# Reviewing a minibinder for a Fistulifera solaris NYN domain

An exposed β-strand edge poses a chemical problem: its backbone offers hydrogen bonds that water satisfies just as well, so a binder must also suit the nonpolar and charged side chains around it. Here that edge belongs to an NYN domain-containing protein from Fistulifera solaris, and the binder has 65 residues. Every structure and binding outcome below is computed, not measured.

Target sequence: MRCPMALLLEMALALQRERTTWYIDGHNLLGHKGTPRSVEALIQALEPIQGVEKIALILDSKLETDPLIQIQPCDNNVVLETVTLSRDISADDYIRQQIHEALPHTRIQVVTADRDLRRQVLQTKPVVRGVVNPVTFWRRYLPRLCGYKKPKQ

Starting binder: PFLAALALFASYGRPTIEIRSDRDRDRVEVAVERERTGERREFPMTREEARLFYRFASFSLSLLQ

Initially, the binder's first strand pairs with target Leu68, Ile69 and Ile71, while its second helix reaches target Lys54, Glu81 and Glu101. All mutations are in the binder, and each variant is built on and compared with the baseline, the best design so far.

## p.Ile17Arg and p.Ser62Lys

Binder Ile17 pairs backbones with target Ile71 and packs against it, while binder Ser62 hydrogen-bonds to target Glu53. The predicted effect is strongly negative. No reliable pose emerges. A long, charged side chain may fit poorly beside target Ile71, but either mutation could be responsible.

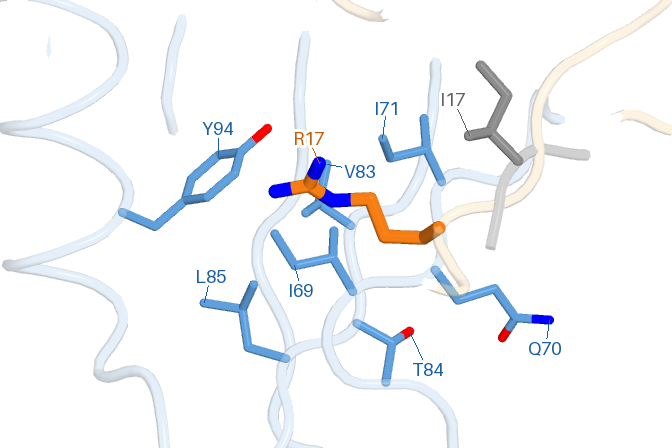
Overlay of p.Ile17Arg on the baseline pose near target Ile69, Gln70 and Ile71, with the old side chain gray, the new one orange and target residues blue. Only one of the repeated predictions is pictured each time, with dashes for its possible hydrogen bonds; some don't hold up in repeat predictions, and the text doesn't count them.

## p.Glu18Gln and p.Ile19Glu

Binder Glu18 touches target Pro67 and hydrogen-bonds to Gln70; binder Ile19 makes backbone bonds to target Leu68 and Ile69. The calculation heavily disfavors this pair and cannot place the binder with confidence. One plausible cost is stripping water from a carboxylate beside nonpolar target Ile69.

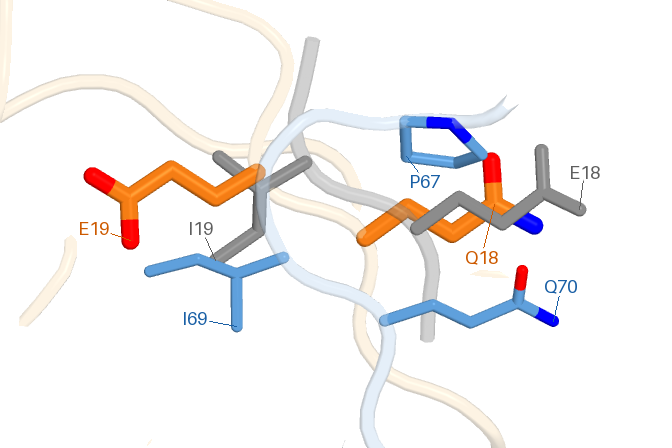
The site of p.Glu18Gln and p.Ile19Glu, with target Pro67, Ile69 and Gln70.

## p.Leu64Phe

Binder Leu64 lies in a loop with no lasting target contact. Predicted binding is essentially unchanged. Phenylalanine finds no partner either, which probably explains the indifference, and leucine stays.

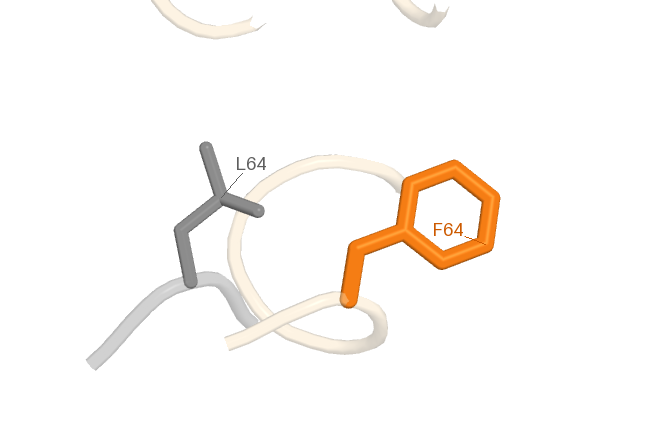
Close-up of p.Leu64Phe, with no target residue near enough to draw.

## p.Arg20Leu and p.Arg51Tyr

Binder Arg20 hydrogen-bonds to the backbone of target Thr65 and rests on Pro67; binder Arg51 forms a salt bridge with target Glu101. Replacing both is predicted to weaken binding greatly. The binder's placement becomes uncertain, possibly because two positive charges facing acidic parts of the target disappear together.

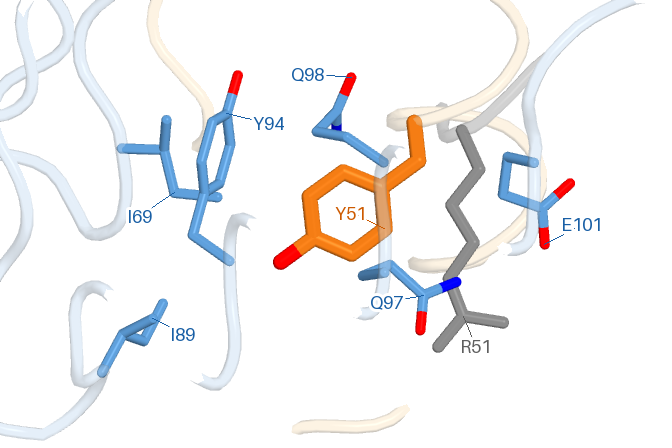
The p.Arg51Tyr site, with target Tyr94, Gln98 and Glu101.

## p.Glu18Thr and p.Ser21Phe

Binder Glu18 contacts target Pro67 and Gln70, whereas binder Ser21 only grazes target Leu68. The predicted effect is positive, and this variant becomes the baseline. In a shifted pose, binder Thr18 packs against target Leu68, while binder Phe21 covers target Pro67 and Ile69 and forms a backbone bond with Pro67. Longer strand pairing and more buried nonpolar surface probably help, although neither mutation can take sole credit.

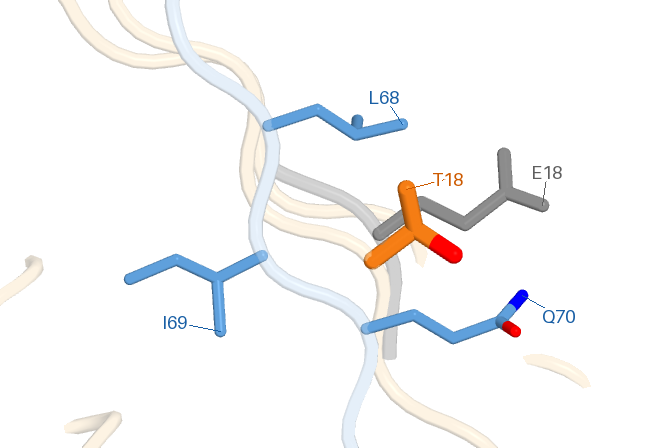
Overlay showing p.Glu18Thr beside target Leu68, Ile69 and Gln70.

## p.Thr18Leu

Binder Thr18 rests against target Leu68. The calculation is indifferent to the exchange, so threonine remains. Leucine reaches target Gln70 as well as Leu68, but the extra packing may only offset the loss of threonine's preference for strands.

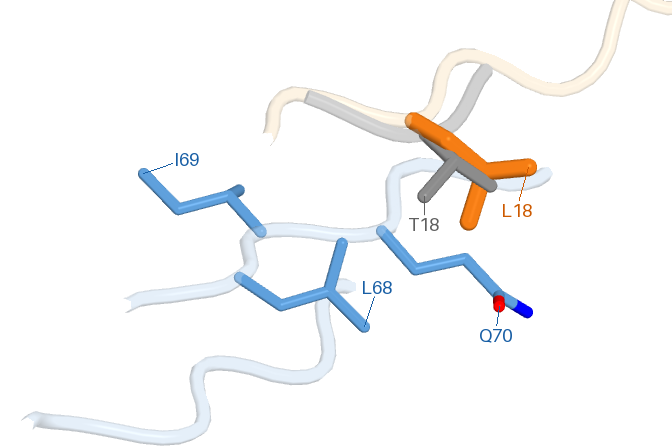
Close-up of p.Thr18Leu with target Leu68, Ile69 and Gln70.

## p.Ile19Leu

Binder Ile19 now contacts target Ile69 through backbone hydrogen bonding alone. This mutation is predicted to strengthen binding and joins the baseline. Leucine keeps the pairing and adds packing on target Ile69, while binder Arg23 gains a salt bridge to target Asp88. Since the two residues are isomers, shape is the likely reason: leucine branches farther from the backbone.

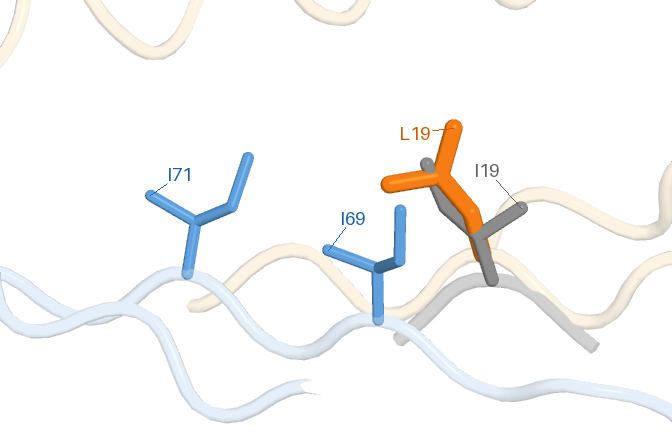
The p.Ile19Leu site, with target Ile69 and Ile71.

## p.Leu19Tyr and p.Arg23Lys

Binder Leu19 pairs with and packs on target Ile69; binder Arg23 lies against target Asp66 and Pro67 and forms a salt bridge with Asp88. The calculation strongly disfavors the combination. Tyrosine keeps the Ile69 contacts and adds target Ile71, but lysine loses the salt bridge and merely brushes the target loop. Charge alone may not replace arginine's broad guanidinium group, or tyrosine may be too bulky.

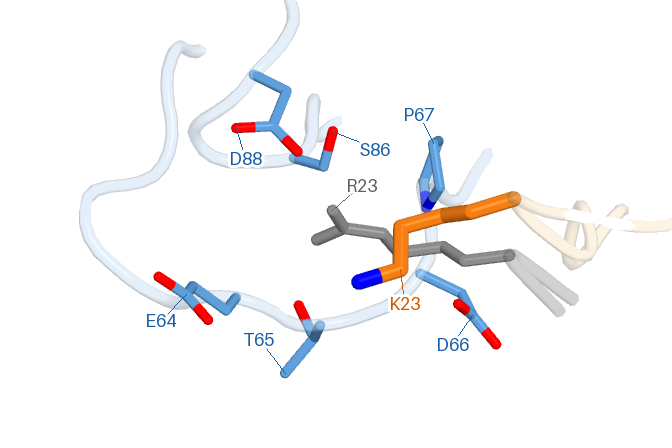
Close-up of p.Arg23Lys near target Glu64, Asp66, Pro67 and Asp88.

## p.Arg14Phe and p.Gln65Glu

Binder Arg14 packs on target Pro73 and hydrogen-bonds to the backbone of Cys74, while binder Gln65 touches target Asn77. Together, the mutations have a negative predicted effect. Phenylalanine still meets Pro73, but its ring cannot donate the hydrogen bond, and glutamate makes no persistent contact. Either loss could matter.

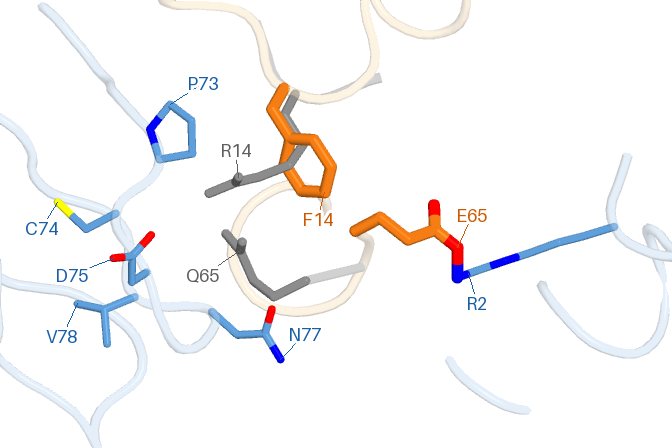
The sites of p.Arg14Phe and p.Gln65Glu, with target Pro73, Cys74, Asp75 and Asn77.

## p.Thr16Ser and p.Leu19Arg

Binder Thr16 packs against target Gln70 and Gln72, and binder Leu19 against target Ile69. Binding is predicted to weaken sharply. There is no dependable pose to inspect. As with glutamate earlier, a charge at binder position 19 may clash with its nonpolar surroundings, though serine also removes a methyl group from the strand.

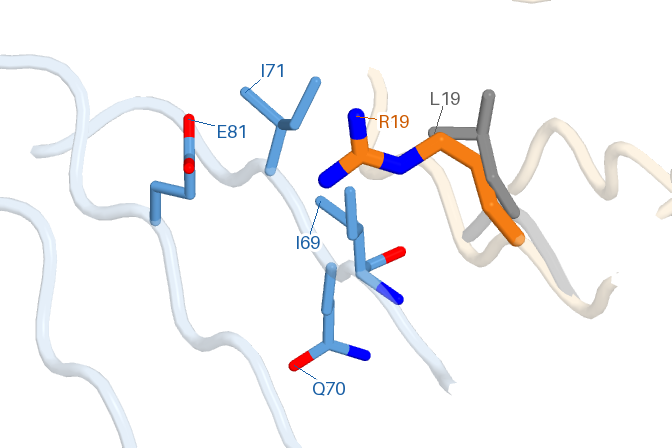
Overlay of p.Leu19Arg on the baseline pose, with target Ile69, Ile71 and Glu81.

## p.Arg23Asn and p.Phe56Leu

Binder Arg23 contacts target Asp66, Pro67 and Asp88; binder Phe56 has no regular target partner. The pair is disfavored by the calculation. Asparagine hydrogen-bonds to target Asp66 but gives up the Asp88 salt bridge, and leucine makes no steady contact. Binder Arg51 and Arg55 gain salt bridges to target Glu101, apparently too little compensation for losing Arg23 or altering the binder's helix.

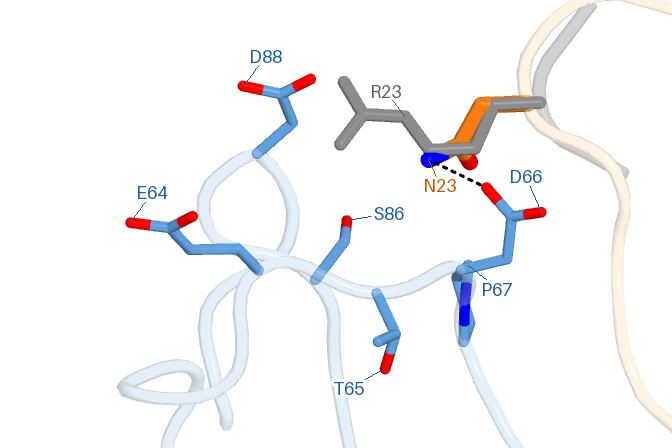
Close-up of p.Arg23Asn with target Asp66, Pro67 and Asp88.

## p.Phe21Pro and p.Tyr54Ser

Binder Phe21 pairs with target Pro67 and covers Pro67 and Ile69. Binder Tyr54 packs on target Ile69, Ile71 and Glu81 and hydrogen-bonds to Lys54 and Glu81. The predicted effect is large and negative. The pose moves; proline, which lacks an amide hydrogen, retains only the packing on Pro67, and serine scarcely reaches Ile71. Removing both rings probably uncovers much of the nonpolar patch.

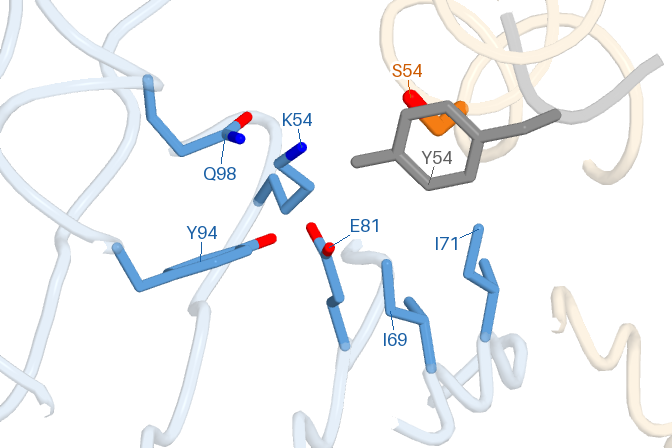
The p.Tyr54Ser site, with target Lys54, Ile69, Ile71 and Glu81.

## p.Ile17Thr and p.Ser62Arg

Binder Ile17 pairs with and packs on target Ile71, and binder Ser62 touches target Glu53. The calculation favors this variant, which becomes the baseline. The pose shifts, with threonine keeping only the backbone pairing. Binder Arg62 bonds through its backbone to target Glu10 and packs on Arg17 and Asn77, despite sharing Arg17's charge. Binder Arg14 also gains a salt bridge to target Asp75. The benefit may lie in this broader rearrangement, and cannot be divided between the mutations.

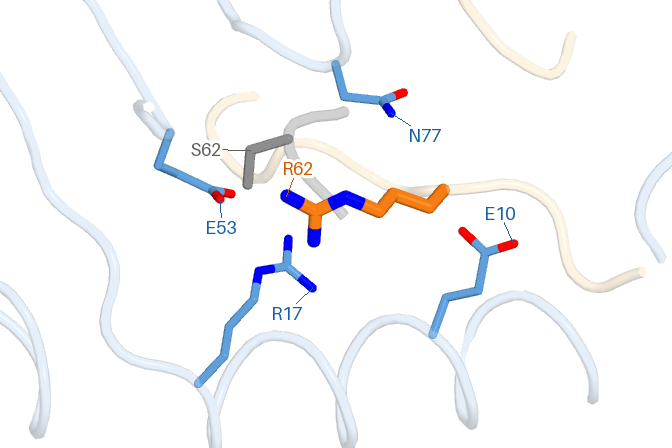
Overlay showing p.Ser62Arg among target Glu10, Arg17, Glu53 and Asn77.

## p.Thr17Trp

Binder Thr17 meets target Ile71 only through the backbone. Tryptophan is predicted to weaken binding substantially. It keeps the pairing and adds packing on Ile71, but the pose changes, costing binder Arg14 its salt bridge, Thr16 its contact with target Gln70, and Thr18 its contact with target Leu68. The indole seems too large to fit without displacing the strand.

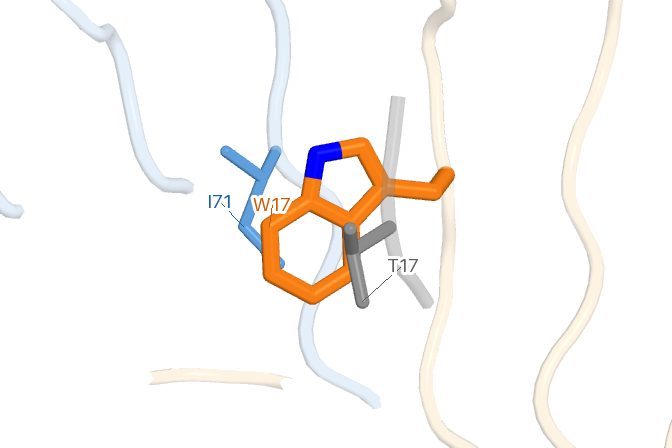
Close-up of p.Thr17Trp beside target Ile71.

## p.Tyr54Arg and p.Ser60Gly

Binder Tyr54 spans target Ile69, Ile71, Lys54 and Glu81. Binder Ser60 bonds through its backbone to target Arg17 and Glu53, and also to the backbone of Asn77. The predicted effect is severely negative. Arginine still covers both isoleucines, forms a salt bridge with target Glu81 and hydrogen-bonds to Tyr94, but sits close to positive Lys54. Glycine loses all of serine's contacts. Repulsion and a looser loop are both plausible causes.

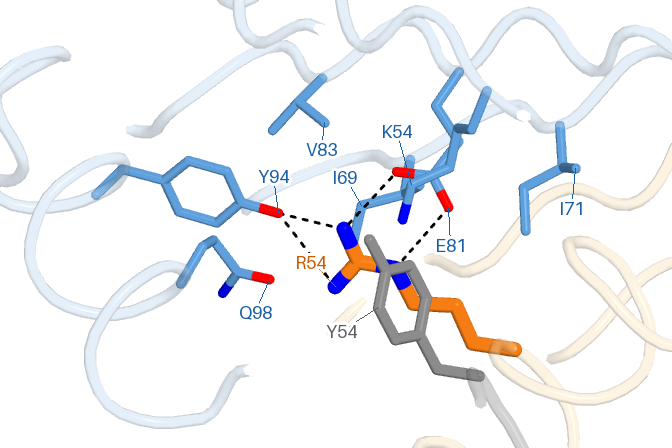
The p.Tyr54Arg site, with target Lys54, Ile69, Ile71, Glu81 and Tyr94.

## p.Phe59Gln

Binder Phe59 nestles among target Met11, Ala14, Leu15, Arg19 and Leu103. The calculation disfavors glutamine here. It just skims Leu103, and neighboring binder Ser60 loses its backbone bonds to target Arg17 and Glu53. The ring probably both fills a largely nonpolar pocket and positions the loop.

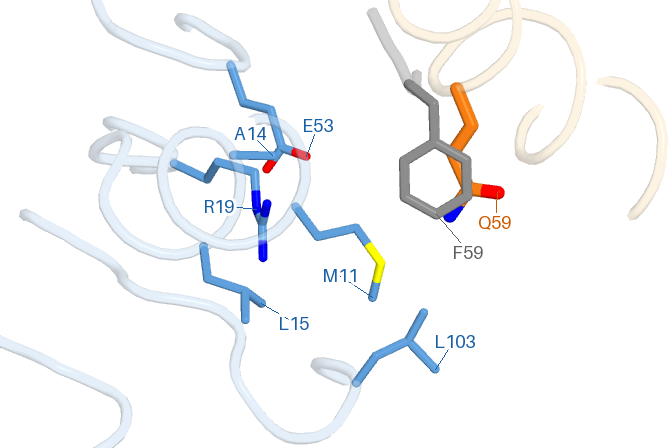
Close-up of p.Phe59Gln with target Met11, Ala14, Leu15, Arg19 and Leu103.

## p.Arg55Gln and p.Ser60Glu

Binder Arg55 packs on target Leu103, while binder Ser60 hydrogen-bonds to target Arg17, Glu53 and Asn77. These mutations are predicted to weaken binding. Glutamine has only glancing contact with target Met11 and Leu103, glutamate only with Met11, and binder Arg62 and Leu64 lose their backbone bonds to target Glu10. A larger, acidic residue may unseat the loop near target Glu53, though the loss of Arg55 could contribute.

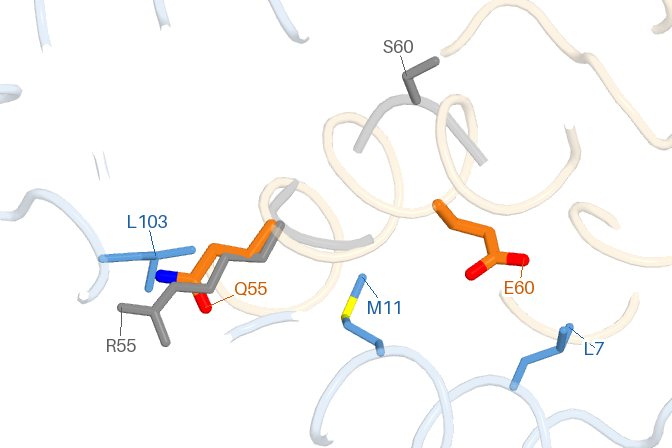
Overlay showing p.Ser60Glu and p.Arg55Gln near target Leu7, Met11 and Leu103.

## What this target asks of a binder

The best design carries p.Ile17Thr, p.Glu18Thr, p.Ile19Leu, p.Ser21Phe and p.Ser62Arg. The calculation favors it by a wide margin over the start and models its interface confidently.

Final binder: PFLAALALFASYGRPTTTLRFDRDRDRVEVAVERERTGERREFPMTREEARLFYRFASFSLRLLQ

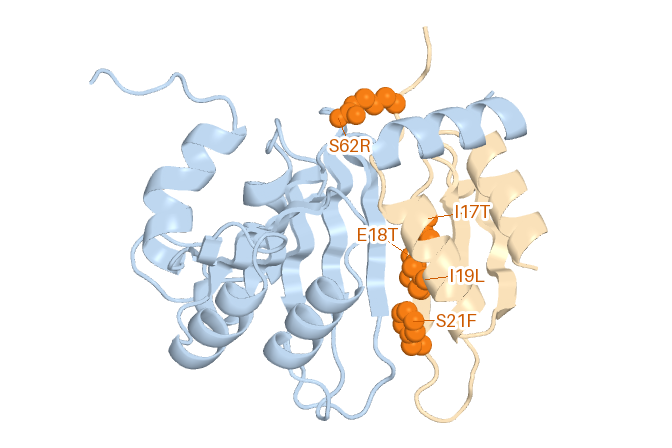
The whole final complex, with the target pale blue, the binder pale orange and side chains that differ from the start as orange spheres.

The predictions favor a strand whose positions 17, 19 and 21 pair with target Ile71, Ile69 and Pro67. They prefer a compact side chain at binder position 17, leucine at 19 and phenylalanine at 21, while 18 accepts threonine or leucine. Binder Tyr54 suits the mixed surface alongside, offering a ring to the isoleucines and a hydroxyl to target Lys54 and Glu81.

Around this core, the favored design places Phe59 in the pocket by target Met11 and Leu15, with small, polar Ser60 securing the loop. Binder arginines meet the acidic rim: Arg14 at target Asp75, Arg20 and Arg23 at Asp66, and Arg51 at Glu101.

The calculations argue against tryptophan at binder position 17 and glutamine at 59. Less certainly, since these come from paired mutations, they discourage charge at 19, proline at 21, and replacing Tyr54, Ser60 or the rim arginines. An added contact appears worthwhile only when the surrounding interface can accommodate it.